# Fitting a nanobody to a DUF4286 family protein

How do you grip a greasy patch that is ringed with charges? On this DUF4286 family protein from Gammaproteobacteria, the site combines leucine, valine, methionine and proline side chains with nearby acidic and basic groups. A binder has to cover the hydrocarbon without stranding those polar groups away from water.

Target sequence: MQTYTFIVLTNPSEGSEEEYNRWYEEQHIPDLLKVPGVIGAQRFRMAHDPMQANPLWRYLVIYELQTEDPKEVMDEVLRRVGGETMPMSEALDPHLFAVVYEPVSVGGGAP

Starting nanobody: QVQLQESGGGLVQAGGSLRLSCAASGNIRSLFLMGWYRQAPGKEREFVAAILGETWTAYADSVKGRFTISRDNAKNTVYLQMNSLKPEDTAVYYCASILRGYWGQGTQVTVSS

Modelled complex:
């Protein structure tokens, strides 16, 4: 079993930030934690963006994965999204960024 | 708002192939995560395949290795190539904009023994 970091950047749909945060915290995070291999989650809101990005992402979730195959964890997420076990909300803007990182050694790895 | 229109269904013998198309129009932002679902008579609708962006795909276990989801962004069209079809693949197939819950009207696929 290895540990990975699954990063998701999202925005609320225009005018729907309260509903988006409620859905994310009360529905979506719990559903993600039920996916085998997803063992932790922490939500963050952008506090400061000194370099500006495009697209601008106001919210981040960092999921901790523990798995031998992170691709299988991600594929299972895709199989569940929009179904009964992972209902989605229109308060989520559909454009998102998602990526899985693996840990690297301090000072030992080159990008 | 998105309109989704499936096509390419029909009757085919077991072992045969079909290619389904899903033409999308309307708000392009809603097309980022697209999928195919199917529903056989008397059964619940089930997941078949999904594509997020251009390359992140996932499949139901029952269709892995036989079905391929793909997309052509120039045509705003999502495809489902179905090979090695079996009688148990008989169903109405629906295209979906997964994050917004928009669905097409469905296209019938019937696989005969």
């Amino acid at each position: 079993m290895q540990t990975y970091t699954f990063i998701v950047l999202t925005n609320p749909s225009e005018g729907s930030e309260e509903e988006y945060n409620r859905w994310y915290e009360e529905q979506h995070i719990p559903d993600l934690l039920k996916v085998p291999g997803v063992i932790g989650a922490q939500r963050f809101r952008m506090a400061h963006d000194p370099m500006q990005a495009n697209p601008l992402w106001r919210y981040l979730v960092i999921y901790e994965l523990q798995t031998e195959d992170p691709k299988e964890v991600m594929d299972e997420v895709l199989r569940r999204v929009g179904g009964e076990t992972m209902p989605m909300s229109e308060a989520l803007d559909p454009h998102l960024f998602a990526v899985v990182y693996e840990p690297v050694s301090v000072g030992g790895g080159a990008p | 708002q998105v309109q989704l229109q499936e096509s390419g269904g029909g009757l085919v013998q077991a072992g045969g192939s079909l290619r389904l198309s899903c033409a999308a129009s309307g708000n392009i932002r809603s097309l980022f995560l697209m999928g195919w679902y199917r529903q056989a008579p008397g059964k619940e609708r089930e997941f078949v395949a999904a594509i997020l962006g251009e390359t992140w795909t996932a499949y139901a276990d029952s269709v892995k290795g036989r079905f391929t989801i793909s997309r052509d962004n120039a045509k705003n069209t999502v495809y489902l190539q179905m090979n090695s079809l079996k009688p148990e693949d008989t169903a109405v197939y629906y295209c979906a904009s997964i994050l917004r819950g928009y669905w097409g009207q469905g296209t019938q696929v019937t696989v005969s023994s």

All structures and binding outcomes here are computational predictions, not experimental measurements. Residues are numbered sequentially along each chain, with no antibody scheme. Every swap is made in the nanobody, and each variant is built on and compared with the best so far, the working design.

## 1. Positions 32 and 58

Q: What happens with leucine in place of Phe32 and glutamine in place of Ala58?

A: Phe32, in the CDR1 loop, rests on the target's Leu96, and Ala58, in CDR2, on its Asp75 and Leu78. The variant is expected to be a much weaker binder. It has no reliable pose, so a lost ring, a crowded helix or both could be responsible.

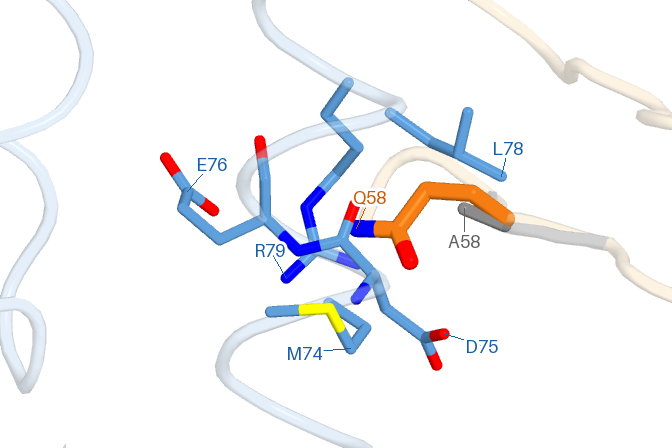
Glutamine in place of Ala58, laid onto the earlier pose near target Asp75 and Leu78, with the old side chain gray, the new one orange and the target blue. Dashes in these pictures mark polar contacts in a single prediction; the discussion ignores those that don't recur across predictions.

## 2. Positions 55 and 99

Q: How does the model treat serine in place of Thr55 and alanine in place of Leu99?

A: Thr55, in CDR2, has no steady contact, while Leu99, in CDR3, lies against target Met88 and Pro94. The pair is predicted to be very harmful. No convincing pose emerges, and the two effects cannot be separated.

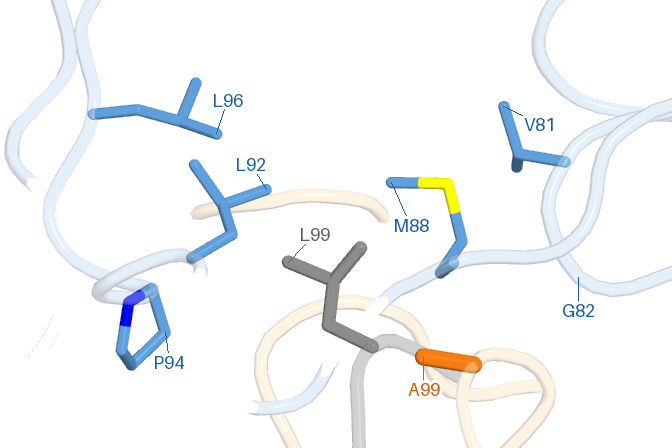
Alanine in place of Leu99, near target Met88 and Pro94.

## 3. Positions 30 and 99

Q: What about aspartate in place of Ser30, again with alanine in place of Leu99?

A: Ser30, in CDR1, only grazes target Pro94, and Leu99 covers Met88 and Pro94. This variant is expected to be a stronger binder and becomes the working design. Ala99 keeps Pro94 but gives up Met88, and Asp30 still just brushes Pro94, so the contacts do not explain the gain.

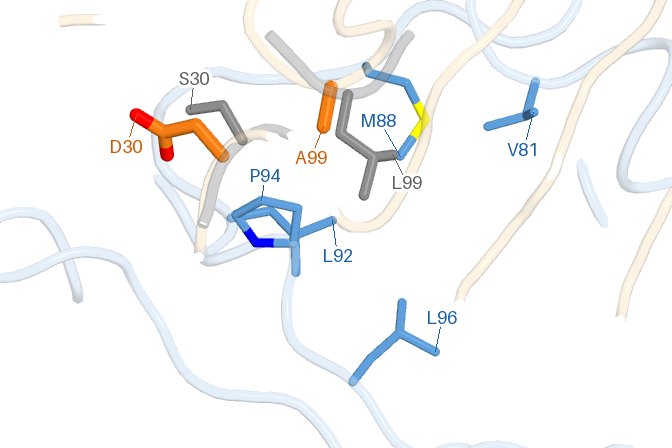
Alanine in place of Leu99 and aspartate in place of Ser30, with target Pro94 and Leu96.

## 4. Position 29

Q: What does threonine in place of Arg29 do?

A: Arg29, in CDR1, forms a salt bridge with target Asp93 and leans on His95. By the model, the variant is far less likely to bind. Thr29 holds no lasting contact, probably because it has neither the reach nor the positive charge.

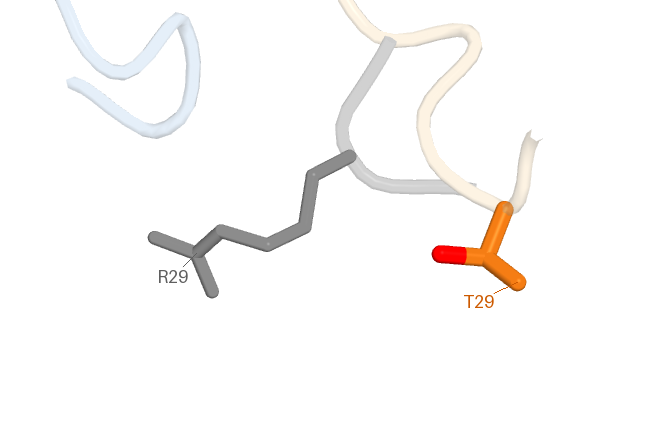
Threonine in place of Arg29, with the old binder laid onto the new pose and no target residue close enough to draw.

## 5. Positions 29 and 50

Q: And proline in place of Arg29, with glycine in place of Ala50?

A: Arg29 engages target Asp93 and His95, and Ala50, in CDR2, sits against Leu78. A much weaker binder is expected. Pro29 only skims Pro94, and Gly50 hardly reaches Leu78. Given variant 4, the missing salt bridge is the likelier cause.

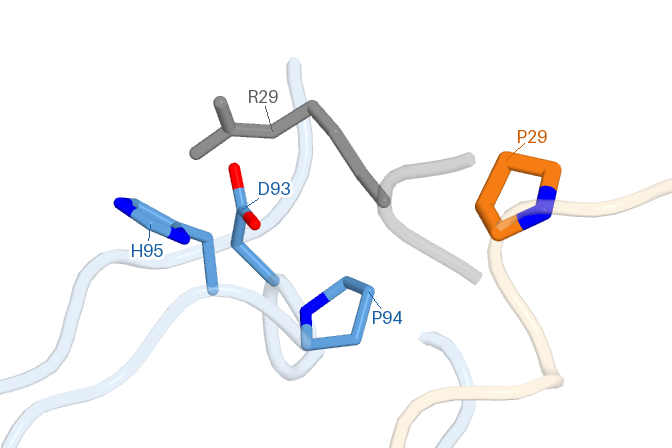
Proline in place of Arg29, beside target Asp93, Pro94 and His95.

## 6. Positions 58 and 98

Q: What follows from valine in place of Ala58 and tyrosine in place of Ile98?

A: Ala58 meets target Asp75 and Leu78, and Ile98, in CDR3, meets Val81. Together the swaps are predicted to be very harmful, and the model finds no dependable pose. Both add bulk, so either might crowd the target.

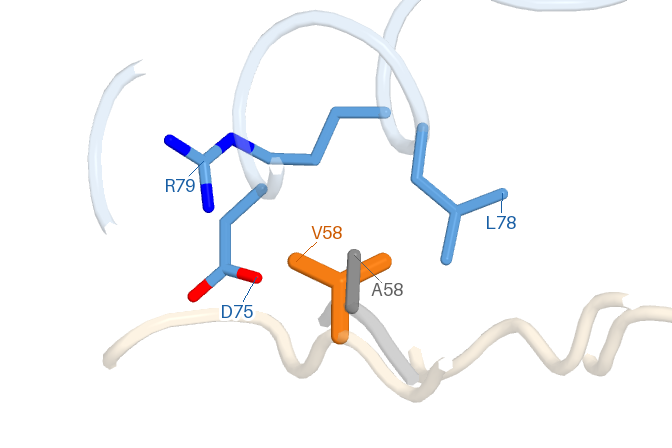
Valine in place of Ala58, near target Asp75, Leu78 and Arg79.

## 7. Positions 31 and 55

Q: What comes of arginine in place of Leu31 and serine in place of Thr55?

A: Neither Leu31, in CDR1, nor Thr55 touches the target consistently. The variant is far less likely to bind, by the model. The new residues make no steady contact either, so any explanation, such as altered loop shape, is a guess.

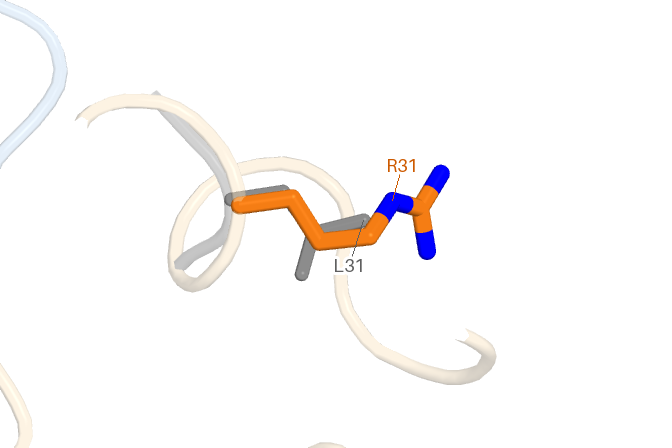
Arginine in place of Leu31, with no target residue near enough to draw.

## 8. Positions 30 and 58

Q: How does isoleucine in place of Asp30 fare alongside valine in place of Ala58?

A: Asp30 brushes target Pro94, and Ala58 fits against Asp75 and Leu78. The variant is expected to be a far weaker binder, with no trustworthy pose. Every enlargement of Ala58 has accompanied a large loss, which suggests tight space, though each came with a second swap.

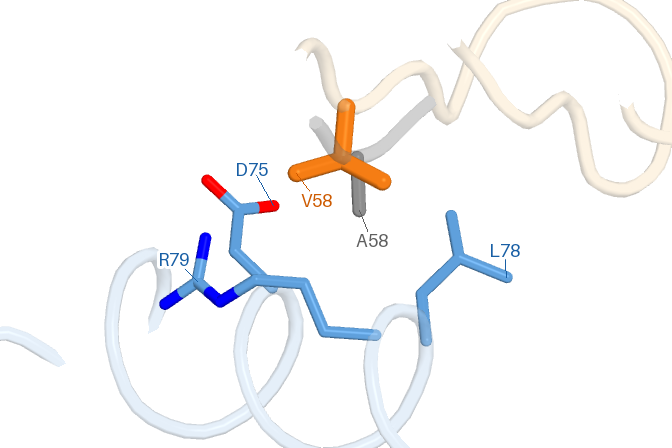
Valine in place of Ala58, beside target Asp75 and Leu78.

## 9. Position 30

Q: What happens with serine in place of Asp30, restoring the original residue?

A: Asp30 has only its glancing contact with target Pro94. The reversal is predicted to be very harmful, and no clear pose remains. Aspartate therefore matters, at least alongside Ala99. It might steady CDR1, but the contacts offer no explanation.

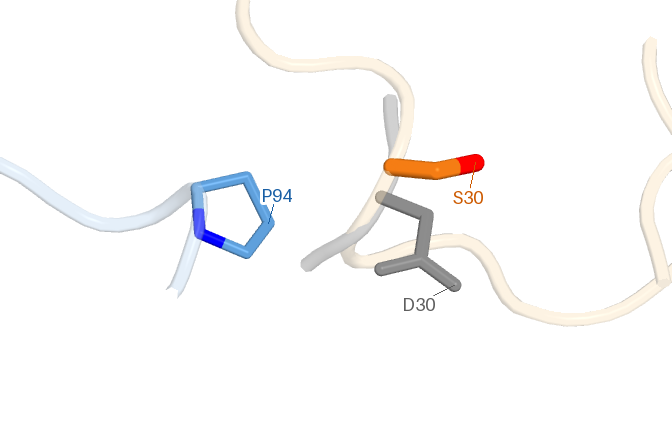
Serine in place of Asp30, near target Pro94.

## 10. Position 52

Q: What is the effect of phenylalanine in place of Leu52?

A: Leu52, in CDR2, lies against target Leu78 and Leu96. The model makes this variant much less likely to bind. Phe52 touches the same residues, so the contacts leave the loss unexplained. A rigid, flat ring may fit there less well than a branched chain.

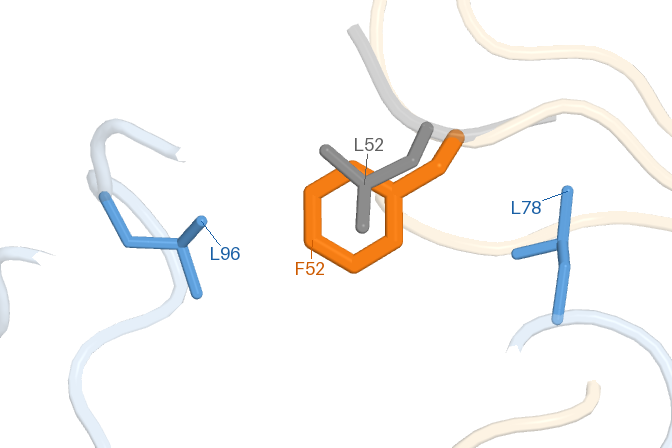
Phenylalanine in place of Leu52, with target Leu78 and Leu96.

## 11. Positions 99 and 100

Q: What about valine in place of Ala99 and isoleucine in place of Arg100?

A: Ala99 rests on target Pro94. Arg100, also in CDR3, touches Pro94 and hydrogen-bonds to Ser13 and the backbone of Glu90 and Leu92. The result is expected to be a much weaker binder. Val99 keeps Pro94, but Ile100 merely grazes Glu90. Its side chain cannot form hydrogen bonds, a plausible cause, although valine may contribute.

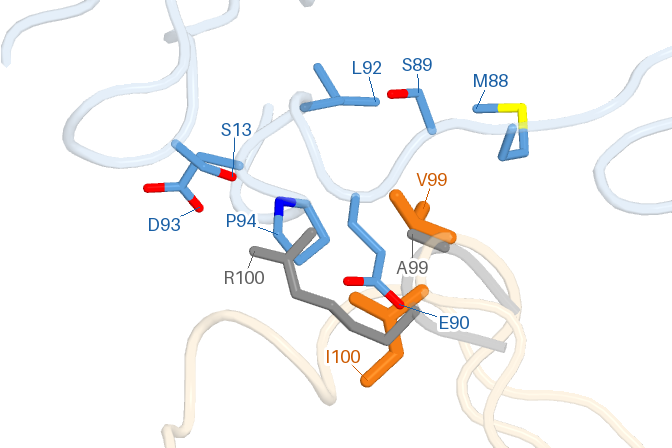
Isoleucine in place of Arg100 and valine in place of Ala99, near target Ser13, Glu90, Leu92 and Pro94.

## 12. Positions 30 and 32

Q: How does the design respond to valine in place of Asp30 and arginine in place of Phe32?

A: Asp30 skims target Pro94, while Phe32 now spans Pro94, His95 and Leu96. These swaps are predicted to be very harmful, and the pose becomes uncertain. Losing aspartate could be enough, and a charge on this largely nonpolar patch may add to the cost.

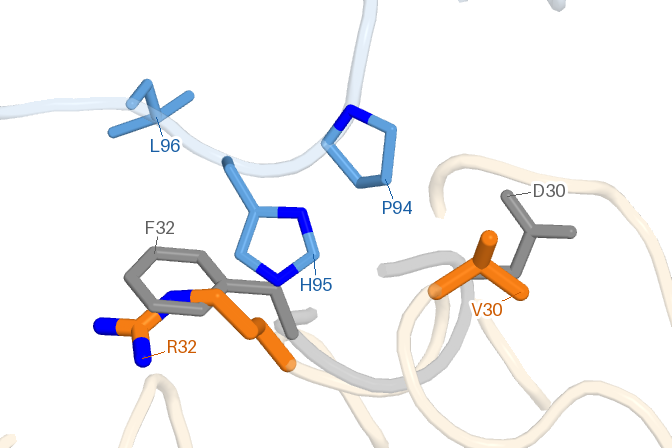
Arginine in place of Phe32 and valine in place of Asp30, by target Pro94, His95 and Leu96.

## 13. Positions 54 and 98

Q: What do aspartate in place of Glu54 and leucine in place of Ile98 bring?

A: Glu54, in CDR2, has no regular contact, and Ile98 presses on target Val81. By the model, this variant is more likely to bind, and both swaps enter the working design. Asp54 stays clear of the target, while Leu98 lightly touches Val81, Gly82 and Met88. Shifting the side chain's branch point may ease the fit, but neither swap can be credited alone.

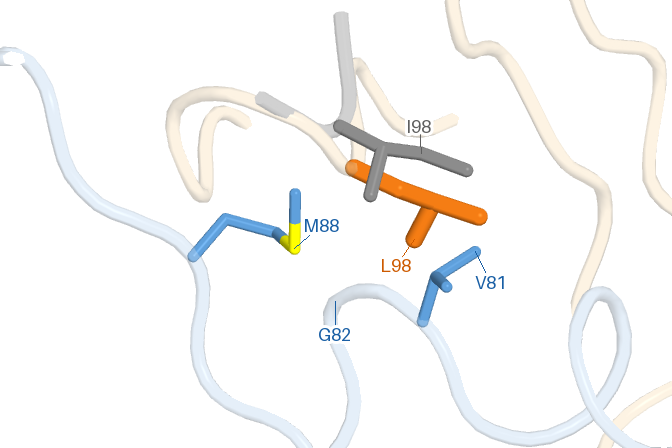
Leucine in place of Ile98, with target Val81, Gly82 and Met88.

## 14. Position 56

Q: What does methionine in place of Trp56 do?

A: Trp56, in CDR2, covers Met74 and Leu78 on the target's helix. A far weaker binder is expected. The model settles on no firm pose, perhaps because a thin, flexible chain cannot replace the broad indole surface.

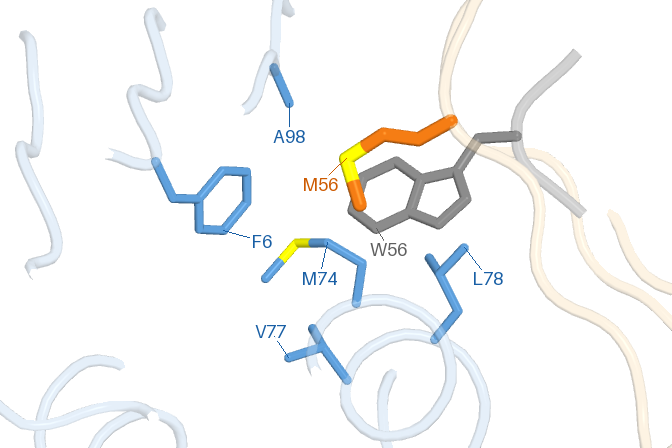
Methionine in place of Trp56, near target Met74, Val77 and Leu78.

## 15. Positions 98 and 99

Q: What follows from lysine in place of Leu98 and leucine in place of Ala99?

A: Leu98 brushes target Val81, Gly82 and Met88, and Ala99 sits on Pro94. The pair is predicted to be harmful. Lys98 hydrogen-bonds to the Val81 backbone, and Leu99 regains Met88. Elsewhere, the nanobody's Leu33 picks up target Leu78 while its Leu52 loses Leu96. That shift, or the cost of partly burying a charge, may outweigh the new contacts.

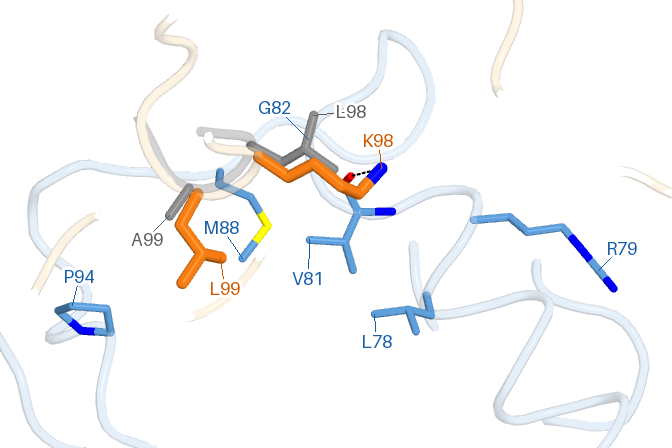
Lysine in place of Leu98 and leucine in place of Ala99, near target Val81, Met88 and Pro94.

## 16. Positions 32 and 98

Q: How about tryptophan in place of Phe32 and phenylalanine in place of Leu98?

A: Phe32 covers target Pro94, His95 and Leu96, and Leu98 grazes Val81, Gly82 and Met88. The variant is much less likely to bind, by the model. Trp32 loses Leu96, Phe98 rests only on Gly82, and the nanobody's Arg100 lets go of target Glu90 and Leu92. The bigger side chains may push the loops out of position.

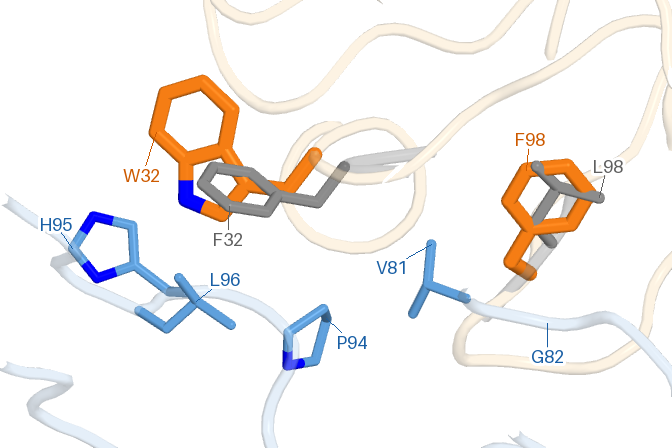
Tryptophan in place of Phe32 and phenylalanine in place of Leu98, with target Gly82, Pro94, His95 and Leu96.

## 17. Position 32

Q: What comes of threonine in place of Phe32?

A: The Phe32 ring lies across target Pro94, His95 and Leu96. This swap is predicted to be very harmful. Thr32 keeps only Pro94, and the nanobody's Arg100 slips off target Glu90. Since smaller, larger and charged replacements have all featured in large losses, phenylalanine's particular shape seems to matter.

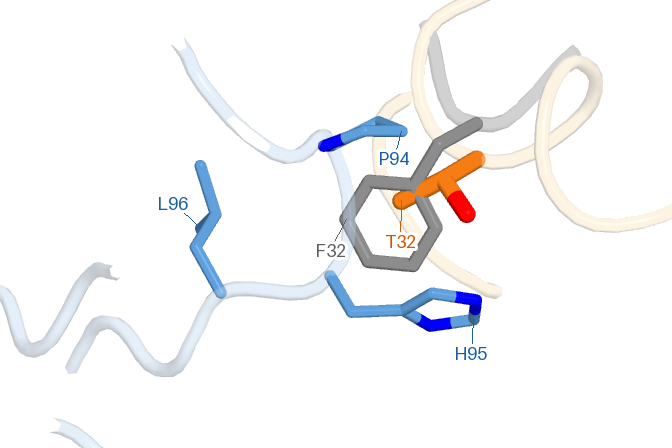
Threonine in place of Phe32, beside target Pro94, His95 and Leu96.

## 18. Position 33

Q: What happens with methionine in place of Leu33?

A: Leu33, in CDR1, contacts target Val81. The variant is expected to be a stronger binder and takes over as the working design. Met33 trades Val81 for Met88, Pro94 and Leu96, and the nanobody's Trp56 gains a hydrogen bond to the target's Met74 backbone. The longer, unbranched chain probably reaches hydrophobic surface that leucine cannot.

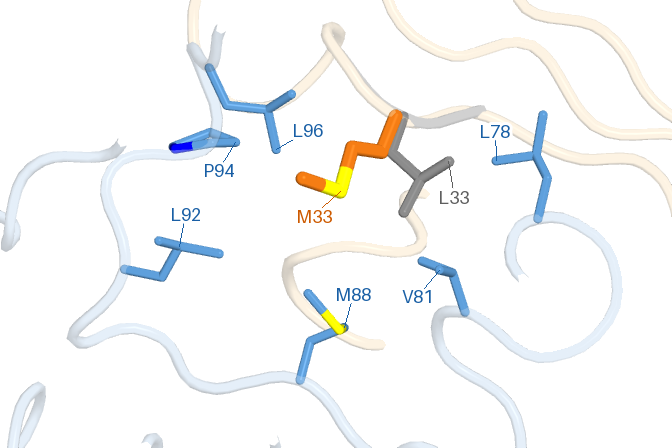
Methionine in place of Leu33, among target Val81, Met88, Pro94 and Leu96.

## 19. Position 50

Q: What does glycine in place of Ala50 do on its own?

A: Ala50 sets its methyl group against target Leu78. The swap is predicted to be harmless but no real help, so alanine stays. Gly50 scarcely touches Leu78, suggesting that this contact adds little and that proline caused most of the loss in variant 5.

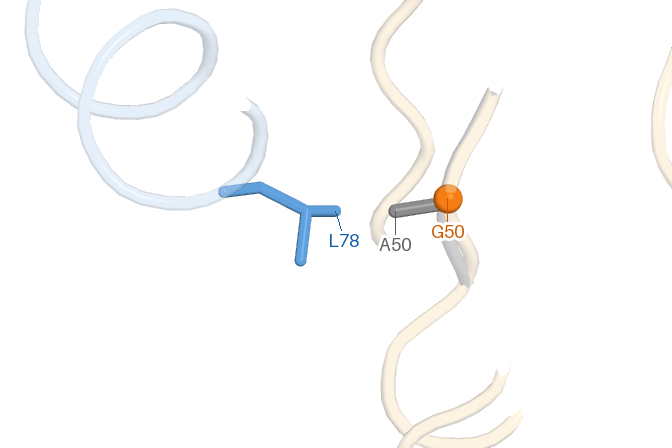
Glycine in place of Ala50, near target Leu78.

## What this target wants

The best design overall is variant 18, which carries Asp30, Met33, Asp54, Leu98 and Ala99. It has a confidently modelled interface and is expected to be a much stronger binder than the starting nanobody.

Final nanobody: QVQLQESGGGLVQAGGSLRLSCAASGNIRDLFMMGWYRQAPGKEREFVAAILGDTWTAYADSVKGRFTISRDNAKNTVYLQMNSLKPEDTAVYYCASLARGYWGQGTQVTVSS

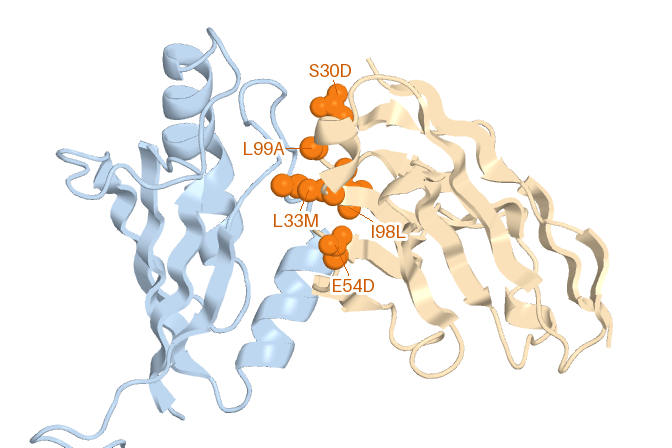
The final complex, with the target pale blue, the nanobody pale orange and the changed side chains as orange spheres.

The predictions favor a closely fitted hydrophobic center. The nanobody's Trp56 provides a broad ring over target Met74, Val77 and Leu78, and its Leu52 bridges target Leu78 and Leu96. Around target Pro94 and Leu96, the preference is for a phenyl ring at nanobody position 32 and a flexible methionine at 33.

At the rim, they favor long, positively charged side chains: the nanobody's Arg29 for target Asp93, and its Arg100 for the backbone around target Leu92. Aspartate is preferred at position 30 despite barely meeting the target. With less certainty, since these were changed only in pairs, they favor alanine at 58 and 99, aspartate at 54 and leucine at 98.

The changes to avoid, by the model, are removing either arginine, shrinking the rings at 32 or 56, and putting a ring at 52 or, probably, 98. Extra bulk and additional contacts look useful only where the shape fits.